Student: The target is a sigma factor from Neglectibacter timonensis, and the sequence here may be only one domain of it. The binder is a nanobody, a single antibody domain that holds its target mainly through three loops, CDR1, CDR2 and CDR3.
Target sequence: MVEKPKTAVLIQAARKGDRQAFTTLIGFYRQTLYATAMAITHNENNAMDAIQDTVLSMWEKLGSLKKPAYFKSWMTRILINRKLQVQVGHPAVENWGFR
Starting nanobody, the first baseline: QVQLQESGGGLVQAGGSLRLSCAASGNNSGPISSGWYRQAPGKERELVASILVVWFIRYADSVKGRFTISRDNAKNTVYLQMNSLKPEDTAVYYCAATVTKSRWKGRGKADRDIYWGQGTQVTVSS

Predicted starting complex, target first:
Amino acid sequence: MVEKPKTAVLIQAARKGDRQAFTTLIGFYRQTLYATAMAITHNENNAMDAIQDTVLSMWEKLGSLKKPAYFKSWMTRILINRKLQVQVGHPAVENWGFR
Amino acid sequence: QVQLQESGGGLVQAGGSLRLSCAASGNNSGPISSGWYRQAPGKERELVASILVVWFIRYADSVKGRFTISRDNAKNTVYLQMNSLKPEDTAVYYCAATVTKSRWKGRGKADRDIYWGQGTQVTVSS
């Protein structure tokens, strides 16, 4: 997917803590996140868990993104790396809130 | 620190409706991931609905088609619209949210906290 100028503006706003900009940005990649997560996990519940971890990690790590043009590959790498860690010990969504 | 305050619970007859609200304070931007859980007497706490940013929504099978989760980012508030209520929906309903404490730990995981509200009682009479 080609990065558009609107995406770059949203990325910079999200880096400064603008959650609405981040929400809009994730909306642009919603289908990519779903398709990639399903391809890796082969299970919708596991895919949704991986997406949750990925989106939270993106929010935490957005400051490490060097250029907006790398956003899609950066996002995809986080998802792939999260799947590896999620399968080892990730809490399920239903266990997520009982700590 | 973040505090979650549930409201909107109460007593309602079967077939009725309630709207629960979960307002987040102490964090002007609000949580990215939120959910509603419930716990009936003698049962384990179970997920009712979750919402991630606004795009990724999940429901327990027992509430699909009757309950709707939504989020108002401007008010930092998550809602649960509960329609066609049944006596088996009777429980204490808890709001939960995940908040990250650090955005710049980059090479490792940032700290994540899970915050819970105090709970709001929903009682559905037959």
Where do the two meet?

Tutor: Mostly on target helices. Everything we discuss, structures and outcomes alike, is computed by a model; nothing has been measured in a laboratory. Residues are numbered straight along each chain, not by an antibody scheme. The target's site mixes a greasy surface (Phe22, Ile26, Leu33, Ile51, Val55, Leu56, Trp59) with acids (Asp49, Asp53, Glu60) and bases (Arg15, Arg19, Arg30). In the starting model, the binder's CDR2 lays Leu52, Val53, Trp55 and Phe56 over the greasy part, while its Arg58 pairs with target Asp49. From CDR3, binder Arg112 forms salt bridges with target Asp53 and Glu60.

Student: The first mutant carries Leu52Tyr in CDR2 and Thr100Pro in CDR3. How does it do?

Tutor: It is predicted to be strongly damaging, so the baseline stays. Before the change, Leu52 packs against target Ile51, Gln52 and Val55, and Thr100 against Glu60. The mutant has no reliably modelled placement on the target, so there are no new contacts to compare. The two mutations come together, and nothing here says which one does the harm.

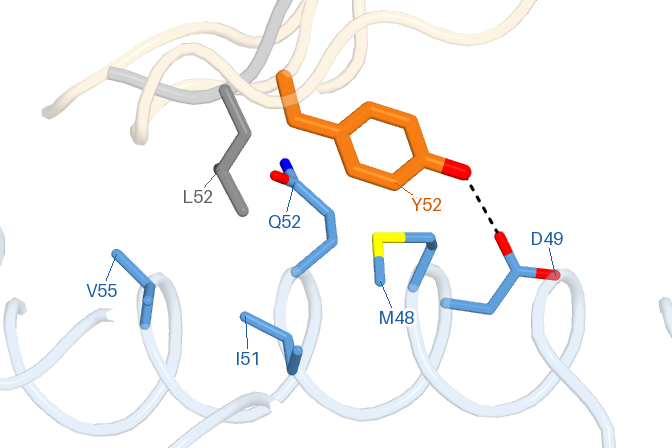
Close-up of Leu52Tyr, with the old side chain in gray, the new one in orange and target residues Met48, Asp49, Ile51, Gln52 and Val55 in blue. Each close-up shows one of several predicted models, with close polar atoms joined by dashes; some don't hold up in repeat predictions, and the text doesn't count them.

Student: Next come Ser29Gln in CDR1 and Val53Arg in CDR2. What happens to this mutant?

Tutor: The modelled interface deteriorates badly, and neither mutation is kept. Ser29's side chain loses its hydrogen bond to the backbone of target Gly17, and Gln29 makes only marginal contact with Arg19 and Trp59. Val53 sits against Phe22, Thr23 and Ile26; Arg53 keeps Thr23, adding a hydrogen bond, but loses the two greasy neighbours. Nearby, binder Ile32 also gives up most of its packing. A likely factor is that a charged side chain suits this nonpolar patch poorly, though the pair is not separated.

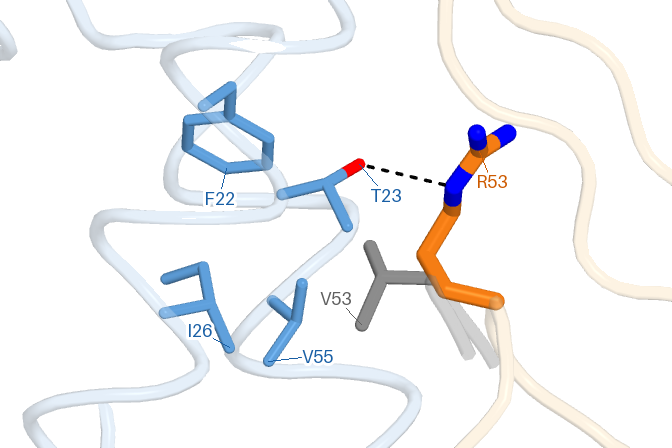
Close-up of Val53Arg, with target residues Phe22, Thr23, Ile26 and Val55.

Student: Now a single mutation in CDR3, Ser102Arg. Does it matter?

Tutor: Yes, this mutant is a better predicted binder and becomes the new baseline. Ser102 is only just within reach of target Glu60. Arg102's side chain hydrogen-bonds to the backbone of Ala14, Arg15 and Trp59, and packs on Arg15, Trp59 and Glu60. Some contacts elsewhere are lost, including binder Trp104 against Gly63. The probable reason is size and polarity: arginine is long enough to reach, and can hydrogen-bond at several points where serine has little to offer.

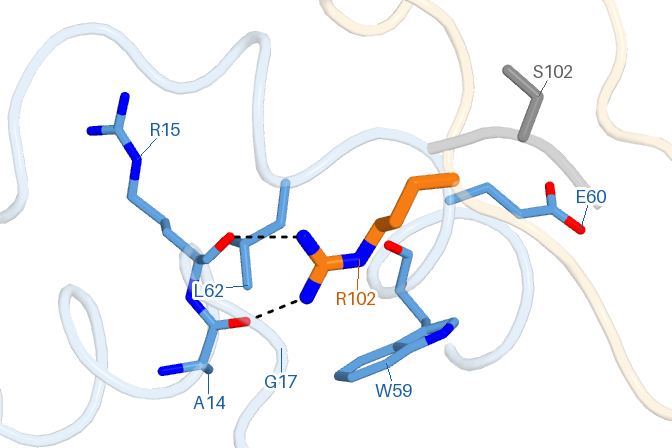
Close-up of Ser102Arg, with target residues Ala14, Arg15, Gly17, Trp59, Glu60 and Leu62.

Student: With Arg102 in the baseline, consider Val53Leu in CDR2. What does the extra carbon do?

Tutor: The mutation is predicted to be tolerated, with no real change, so Val53 remains. In this baseline Val53 packs on target Phe22 alone, while Leu53 touches Phe22, Thr23 and Ile26. Against that, the backbone hydrogen bond between binder Arg103 and target Glu60 disappears. Leucine is a slightly larger greasy side chain, which plausibly explains the wider contact, but here the gain does not show in the overall prediction.

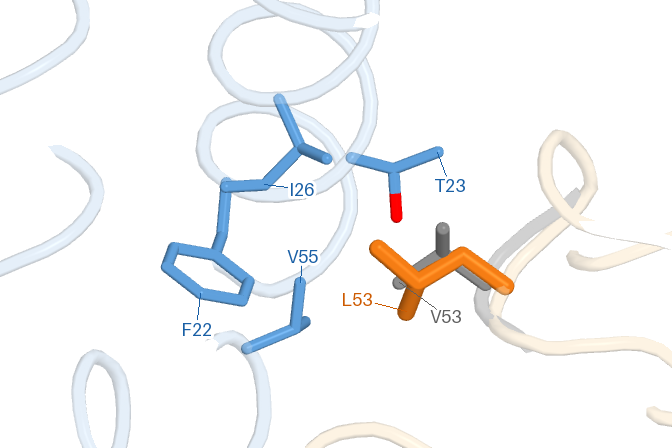
Close-up of Val53Leu, with target residues Phe22, Thr23, Ile26 and Val55.

Student: In CDR1, Pro31Gly strips away a whole ring. How does the mutant compare?

Tutor: It comes out level with the baseline, and Pro31 is retained. Pro31 meets target Arg19 through a backbone hydrogen bond, which is lost in the mutant; Gly31 stays only loosely near Arg19. Perhaps this one bond contributes little to the prediction, since losing it costs nothing visible.

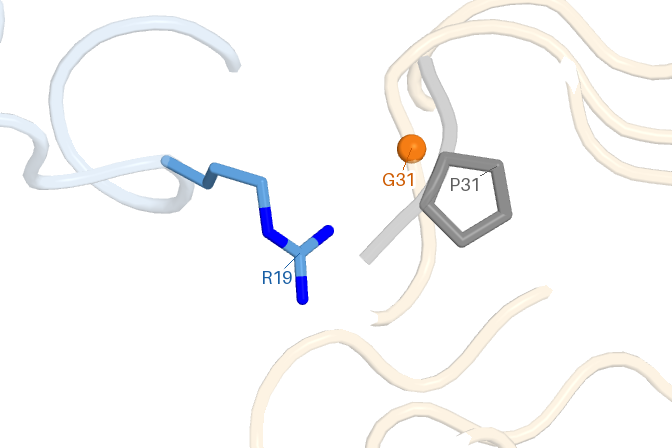
Close-up of Pro31Gly, with target residue Arg19.

Student: Back in CDR2, one mutant pairs Trp55Leu with Ile57Ala. What is the result?

Tutor: This is a poorer predicted binder, and the baseline does not move. Trp55 covers Thr23, Ile26, Gly27 and Arg30 on the target, and its side chain hydrogen-bonds to the backbone of Thr23. Leu55 keeps Ile26 and Gly27 and gains a backbone hydrogen bond to Arg30, but loses Thr23. Ile57 has only a weak contact with Met48, and Ala57 has none. The smaller, non-aromatic side chain at 55 may be part of the cost, although the two mutations are not tested apart.

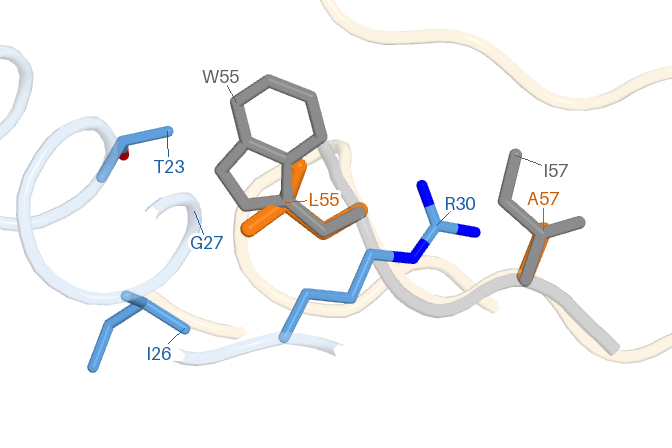
Close-up of Trp55Leu in the mutant that also carries Ile57Ala, with target residues Thr23, Ile26, Gly27 and Arg30.

Student: What about Lys101Tyr, right beside Arg102 in CDR3?

Tutor: The prediction barely shifts, so Lys101 stays. Lysine hovers at the edge of contact with target Glu60, and tyrosine makes no lasting contact at all. Elsewhere, binder Thr98 picks up packing on Trp96. Position 101 seems to do little at this interface, which would explain why swapping a charge for an aromatic ring is accepted.

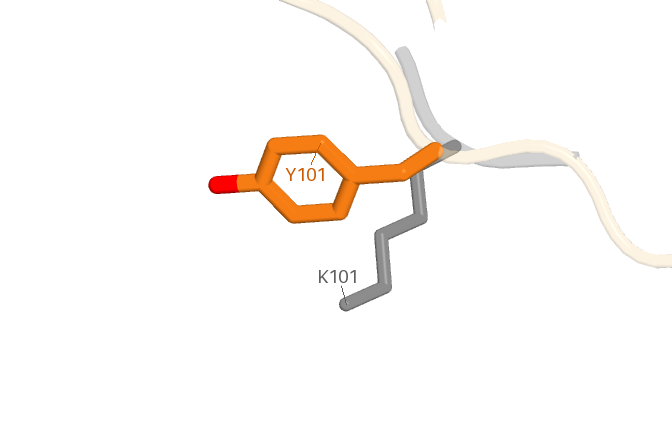
Close-up of Lys101Tyr, where no target residue is close enough to be drawn.

Student: The next mutant has three mutations: Pro31Arg in CDR1, Ile57Tyr in CDR2 and Arg112Lys in CDR3. Where does it land?

Tutor: Far below the baseline, which is unchanged. Arg112 bridges target Asp53 and Glu60, packs on Leu56 and hydrogen-bonds to Ser57. Lys112 keeps Asp53 and Leu56 but loses Glu60 and Ser57. Arg31 keeps the backbone hydrogen bond to target Arg19 but brings a like charge close to it, while Tyr57 touches Met48 as slightly as Ile57 did. The whole binder also shifts on the target, so the harm can't be pinned on one mutation; repulsion at Arg19 and the lost Glu60 pairing are both plausible contributors.

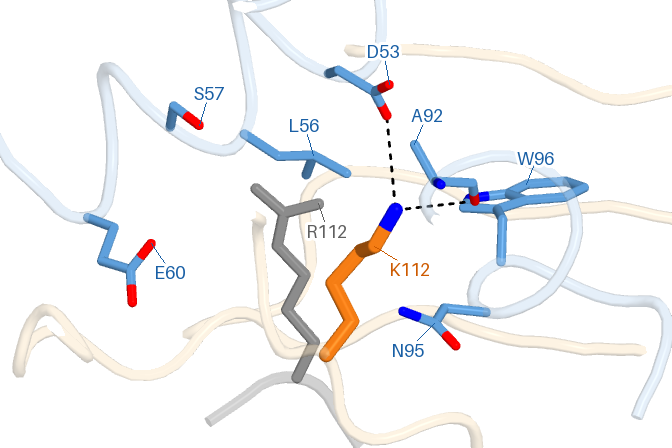
Close-up of Arg112Lys, with target residues Asp53, Leu56, Ser57, Glu60, Ala92, Asn95 and Trp96.

Student: Another triple: Ile32Met and Ser33Lys in CDR1, with Arg58Lys in CDR2. What does the model say?

Tutor: The combination is predicted to be advantageous, and all three mutations enter the baseline. The contacts are mixed. Ile32 packs on Arg19, Phe22, Leu56 and Trp59, whereas Met32 has no steady contact. Ser33 trades a hydrogen bond to Gln52 for Lys33's packing on Leu56. Lys58 keeps the salt bridge with target Asp49 and packs on Asn45 and Asp49 instead of Met48. Lys33 also places a positive charge in an acidic neighbourhood, which may help, but the contacts don't settle which mutation earns the gain.

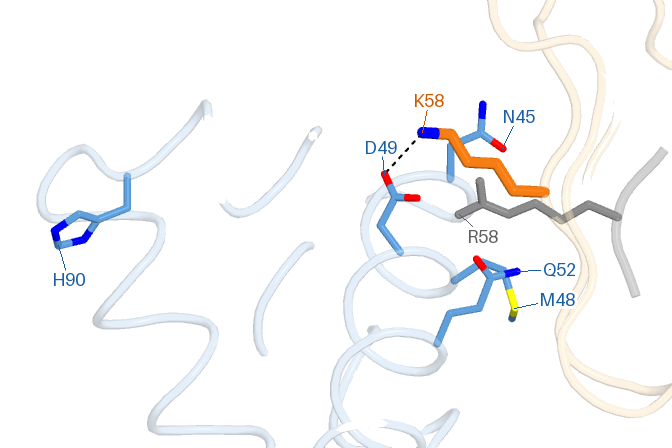
Close-up of Arg58Lys, with target residues Asn45, Met48, Asp49, Gln52 and His90.

Student: From that baseline, take Asn28Asp in CDR1 with Lys58Arg and Tyr59Ala in CDR2. Is anything gained or lost?

Tutor: Nothing much either way, so none of the three is adopted. Asn28 hydrogen-bonds to target Arg19, and Asp28 is left with only a glancing contact. Arg58 keeps the salt bridge with Asp49 and adds Met48. Tyr59 uses its backbone to hydrogen-bond to Asn45, and Ala59 does the same. That fits the result: the charge at 58 is preserved, and a backbone bond can survive the loss of a side chain.

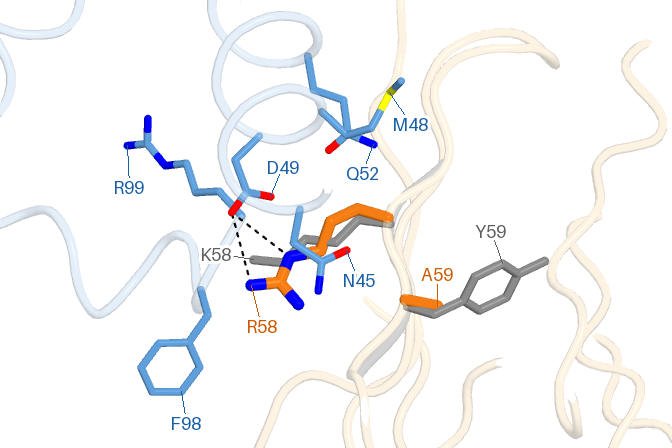
Close-up of Lys58Arg and Tyr59Ala, with target residues Asn45, Met48, Asp49, Gln52, Phe98 and Arg99.

Student: Lys58Arg appears again, this time with Trp55Gly. What becomes of the mutant without that large ring?

Tutor: It is tolerated, scarcely different from the baseline, which stays as it is. Trp55's packing on Thr23, Ile26, Gly27 and Arg30 is gone, and Gly55 just grazes Arg30. Arg58 again holds Asp49 and adds Met48. In CDR1, Gly30 and Pro31 gain backbone hydrogen bonds to target Arg19, while Asn28 loses its own. These rearrangements may offset the missing ring, but the contacts alone don't fully explain such a mild outcome.

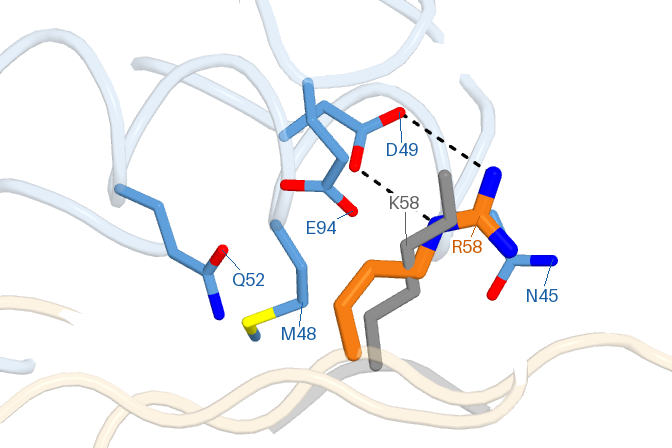
Close-up of Lys58Arg in the mutant that also carries Trp55Gly, with target residues Asn45, Met48, Asp49, Gln52 and Glu94.

Student: And Lys33Met in CDR1 together with Trp55Gln in CDR2?

Tutor: The modelled interface deteriorates, and the baseline is kept. Lys33 packs on target Leu56; Met33 packs on Gln52 instead. Gln55 loses all the packing of Trp55 except a faint touch on Arg30. Since Trp55Gly is tolerated in another combination, losing the ring can't be assumed to be the whole cause. Removing the positive charge at 33, close to target acids, may matter too.

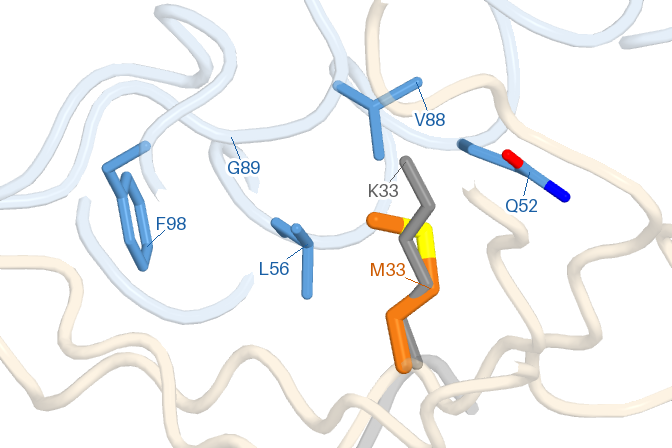
Close-up of Lys33Met, with target residues Gln52, Leu56, Val88, Gly89 and Phe98.

Student: Phe56Tyr in CDR2 adds just one hydroxyl group. Does the model notice?

Tutor: It does: the mutant is a poorer predicted binder, and Phe56 stays. Phe56 packs on target Ile26, Arg30, Met48, Ile51 and Val55, with a backbone hydrogen bond to Gln52. Tyr56 keeps all of these except Val55. The likely reason is polarity, as the added hydroxyl is less at home among mostly greasy neighbours.

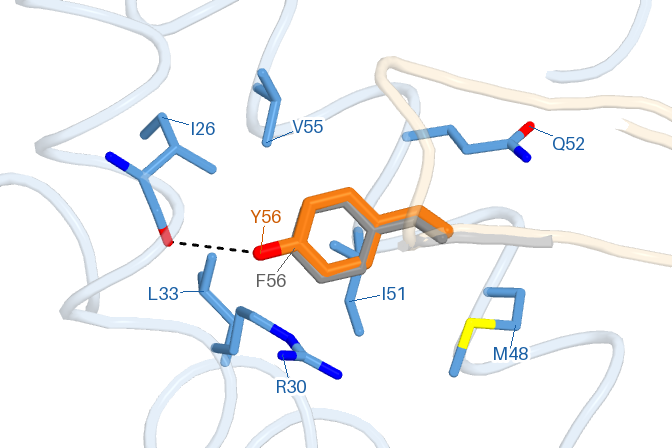
Close-up of Phe56Tyr, with target residues Ile26, Arg30, Leu33, Met48, Ile51, Gln52 and Val55.

Student: Then Gly30Ala and Lys33Ser in CDR1, with Phe56Arg in CDR2. How does this triple fare?

Tutor: It is predicted to be severely damaging, so the baseline holds. The model finds no dependable placement for it, which leaves no new contacts to read. What is at stake is Phe56's broad packing, Lys33's contact with Leu56 and Gly30's slight touch on Arg19 and Trp59. Putting a charge at 56, near target Arg30 and in greasy surroundings, is a plausible culprit, but the three mutations are not separated.

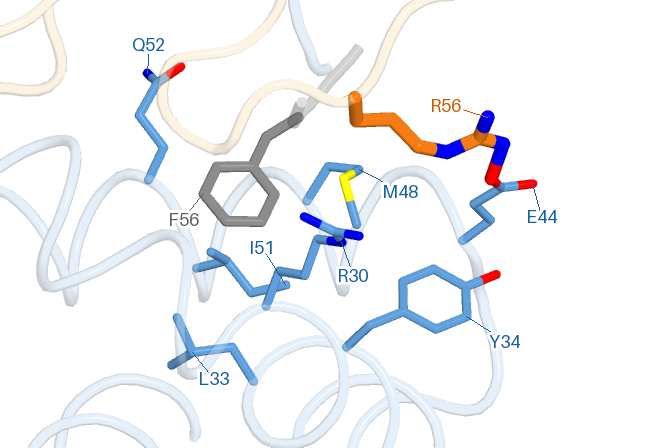
Close-up of Phe56Arg, with target residues Arg30, Leu33, Tyr34, Glu44, Met48, Ile51 and Gln52.

Student: In CDR3, Arg112Thr stands alone. What does it show?

Tutor: The mutation is predicted to be damaging, and Arg112 remains. The arginine's salt bridges with Asp53 and Glu60, its packing on Leu56 and its hydrogen bond to Ser57 all vanish, and Thr112 makes no steady contact. Binder Lys33 picks up a salt bridge with Asp53, but this does not make up the loss. The simplest reading is that a short, uncharged side chain can't serve two acids.

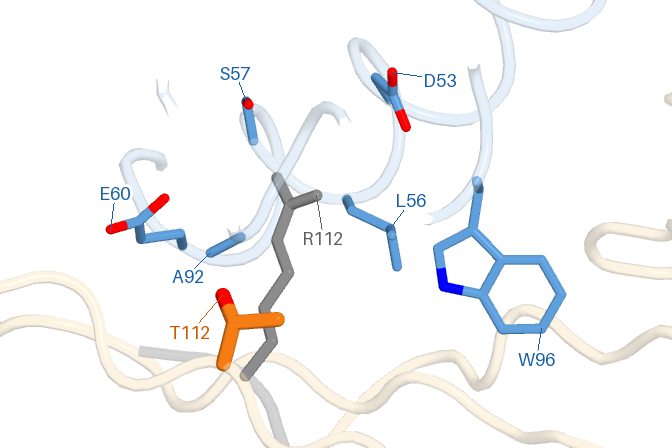
Close-up of Arg112Thr, with target residues Asp53, Leu56, Ser57, Glu60, Ala92 and Trp96.

Student: Val53Leu returns, now joined by Ile114Thr in CDR3. What is the verdict?

Tutor: The modelled interface improves, and both mutations join the baseline. Val53 packs on Thr23, and Leu53 adds Ile26. Ile114 packs on Trp96, while Thr114 has no steady contact. Leucine's larger greasy surface may help, yet Val53Leu alone made no difference in an earlier baseline, so the gain could owe something to Ile114Thr or to the changed surroundings.

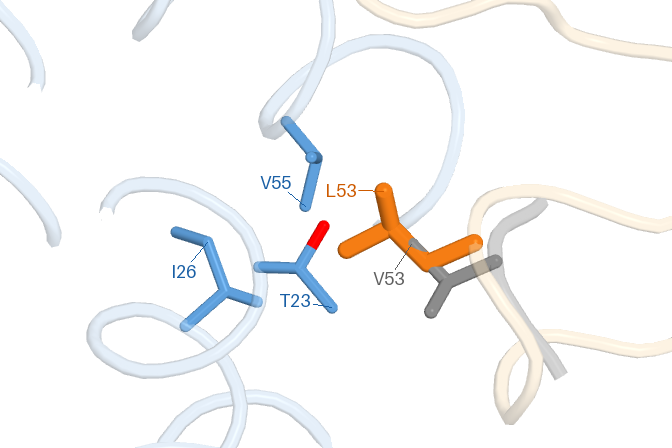
Close-up of Val53Leu, with target residues Thr23, Ile26 and Val55.

Student: So which design finishes as the overall best?

Tutor: This last one, with Ser102Arg, Ile32Met, Ser33Lys, Arg58Lys, Val53Leu and Ile114Thr. It is predicted to be far better than the start, with a confidently modelled interface.
Final nanobody: QVQLQESGGGLVQAGGSLRLSCAASGNNSGPMKSGWYRQAPGKERELVASILLVWFIKYADSVKGRFTISRDNAKNTVYLQMNSLKPEDTAVYYCAATVTKRRWKGRGKADRDTYWGQGTQVTVSS

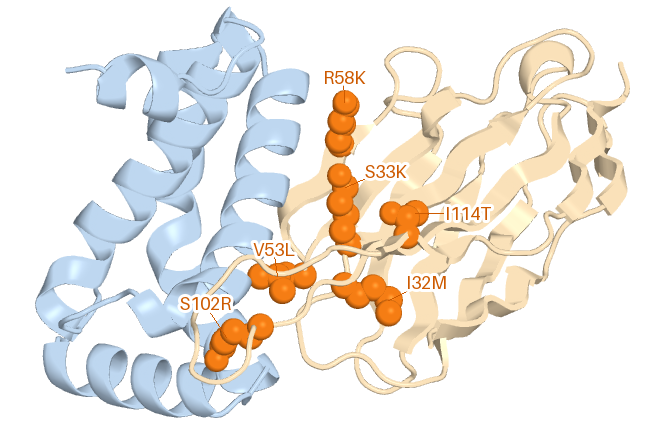
The whole final complex, target in pale blue and binder in pale orange, with the side chains that differ from the start as orange spheres.

Student: What, then, does this target want from a binder?

Tutor: The predictions favor a greasy CDR2 flanked by positive charges. The clearest lessons come from single mutations. Position 102 wants a long arginine that reaches the backbone of target Ala14, Arg15 and Trp59. Position 112 wants arginine for Asp53 and Glu60; threonine is worse, and lysine falls in a heavily damaged triple. Position 56 wants phenylalanine, since even tyrosine costs something.

Other lessons keep their doubt. At 53, leucine is at least tolerated, and arginine appears in a far worse pair. At 58, lysine and arginine both keep the salt bridge with Asp49 and look interchangeable. Lys33 arrives in a successful triple, and both mutants that remove it do worse, though always with other changes. Trp55 covers much of the surface, but its mutants range from neutral to worse, so its importance is unsettled. Leu52 packs well, and its only replacement fails alongside Thr100Pro.

As for what to avoid, the predictions advise against charge in the greasy CDR2 patch, extra positive charge beside target Arg19, and the loss of Arg112. Positions 31 and 101 accept some change, so they offer room to explore.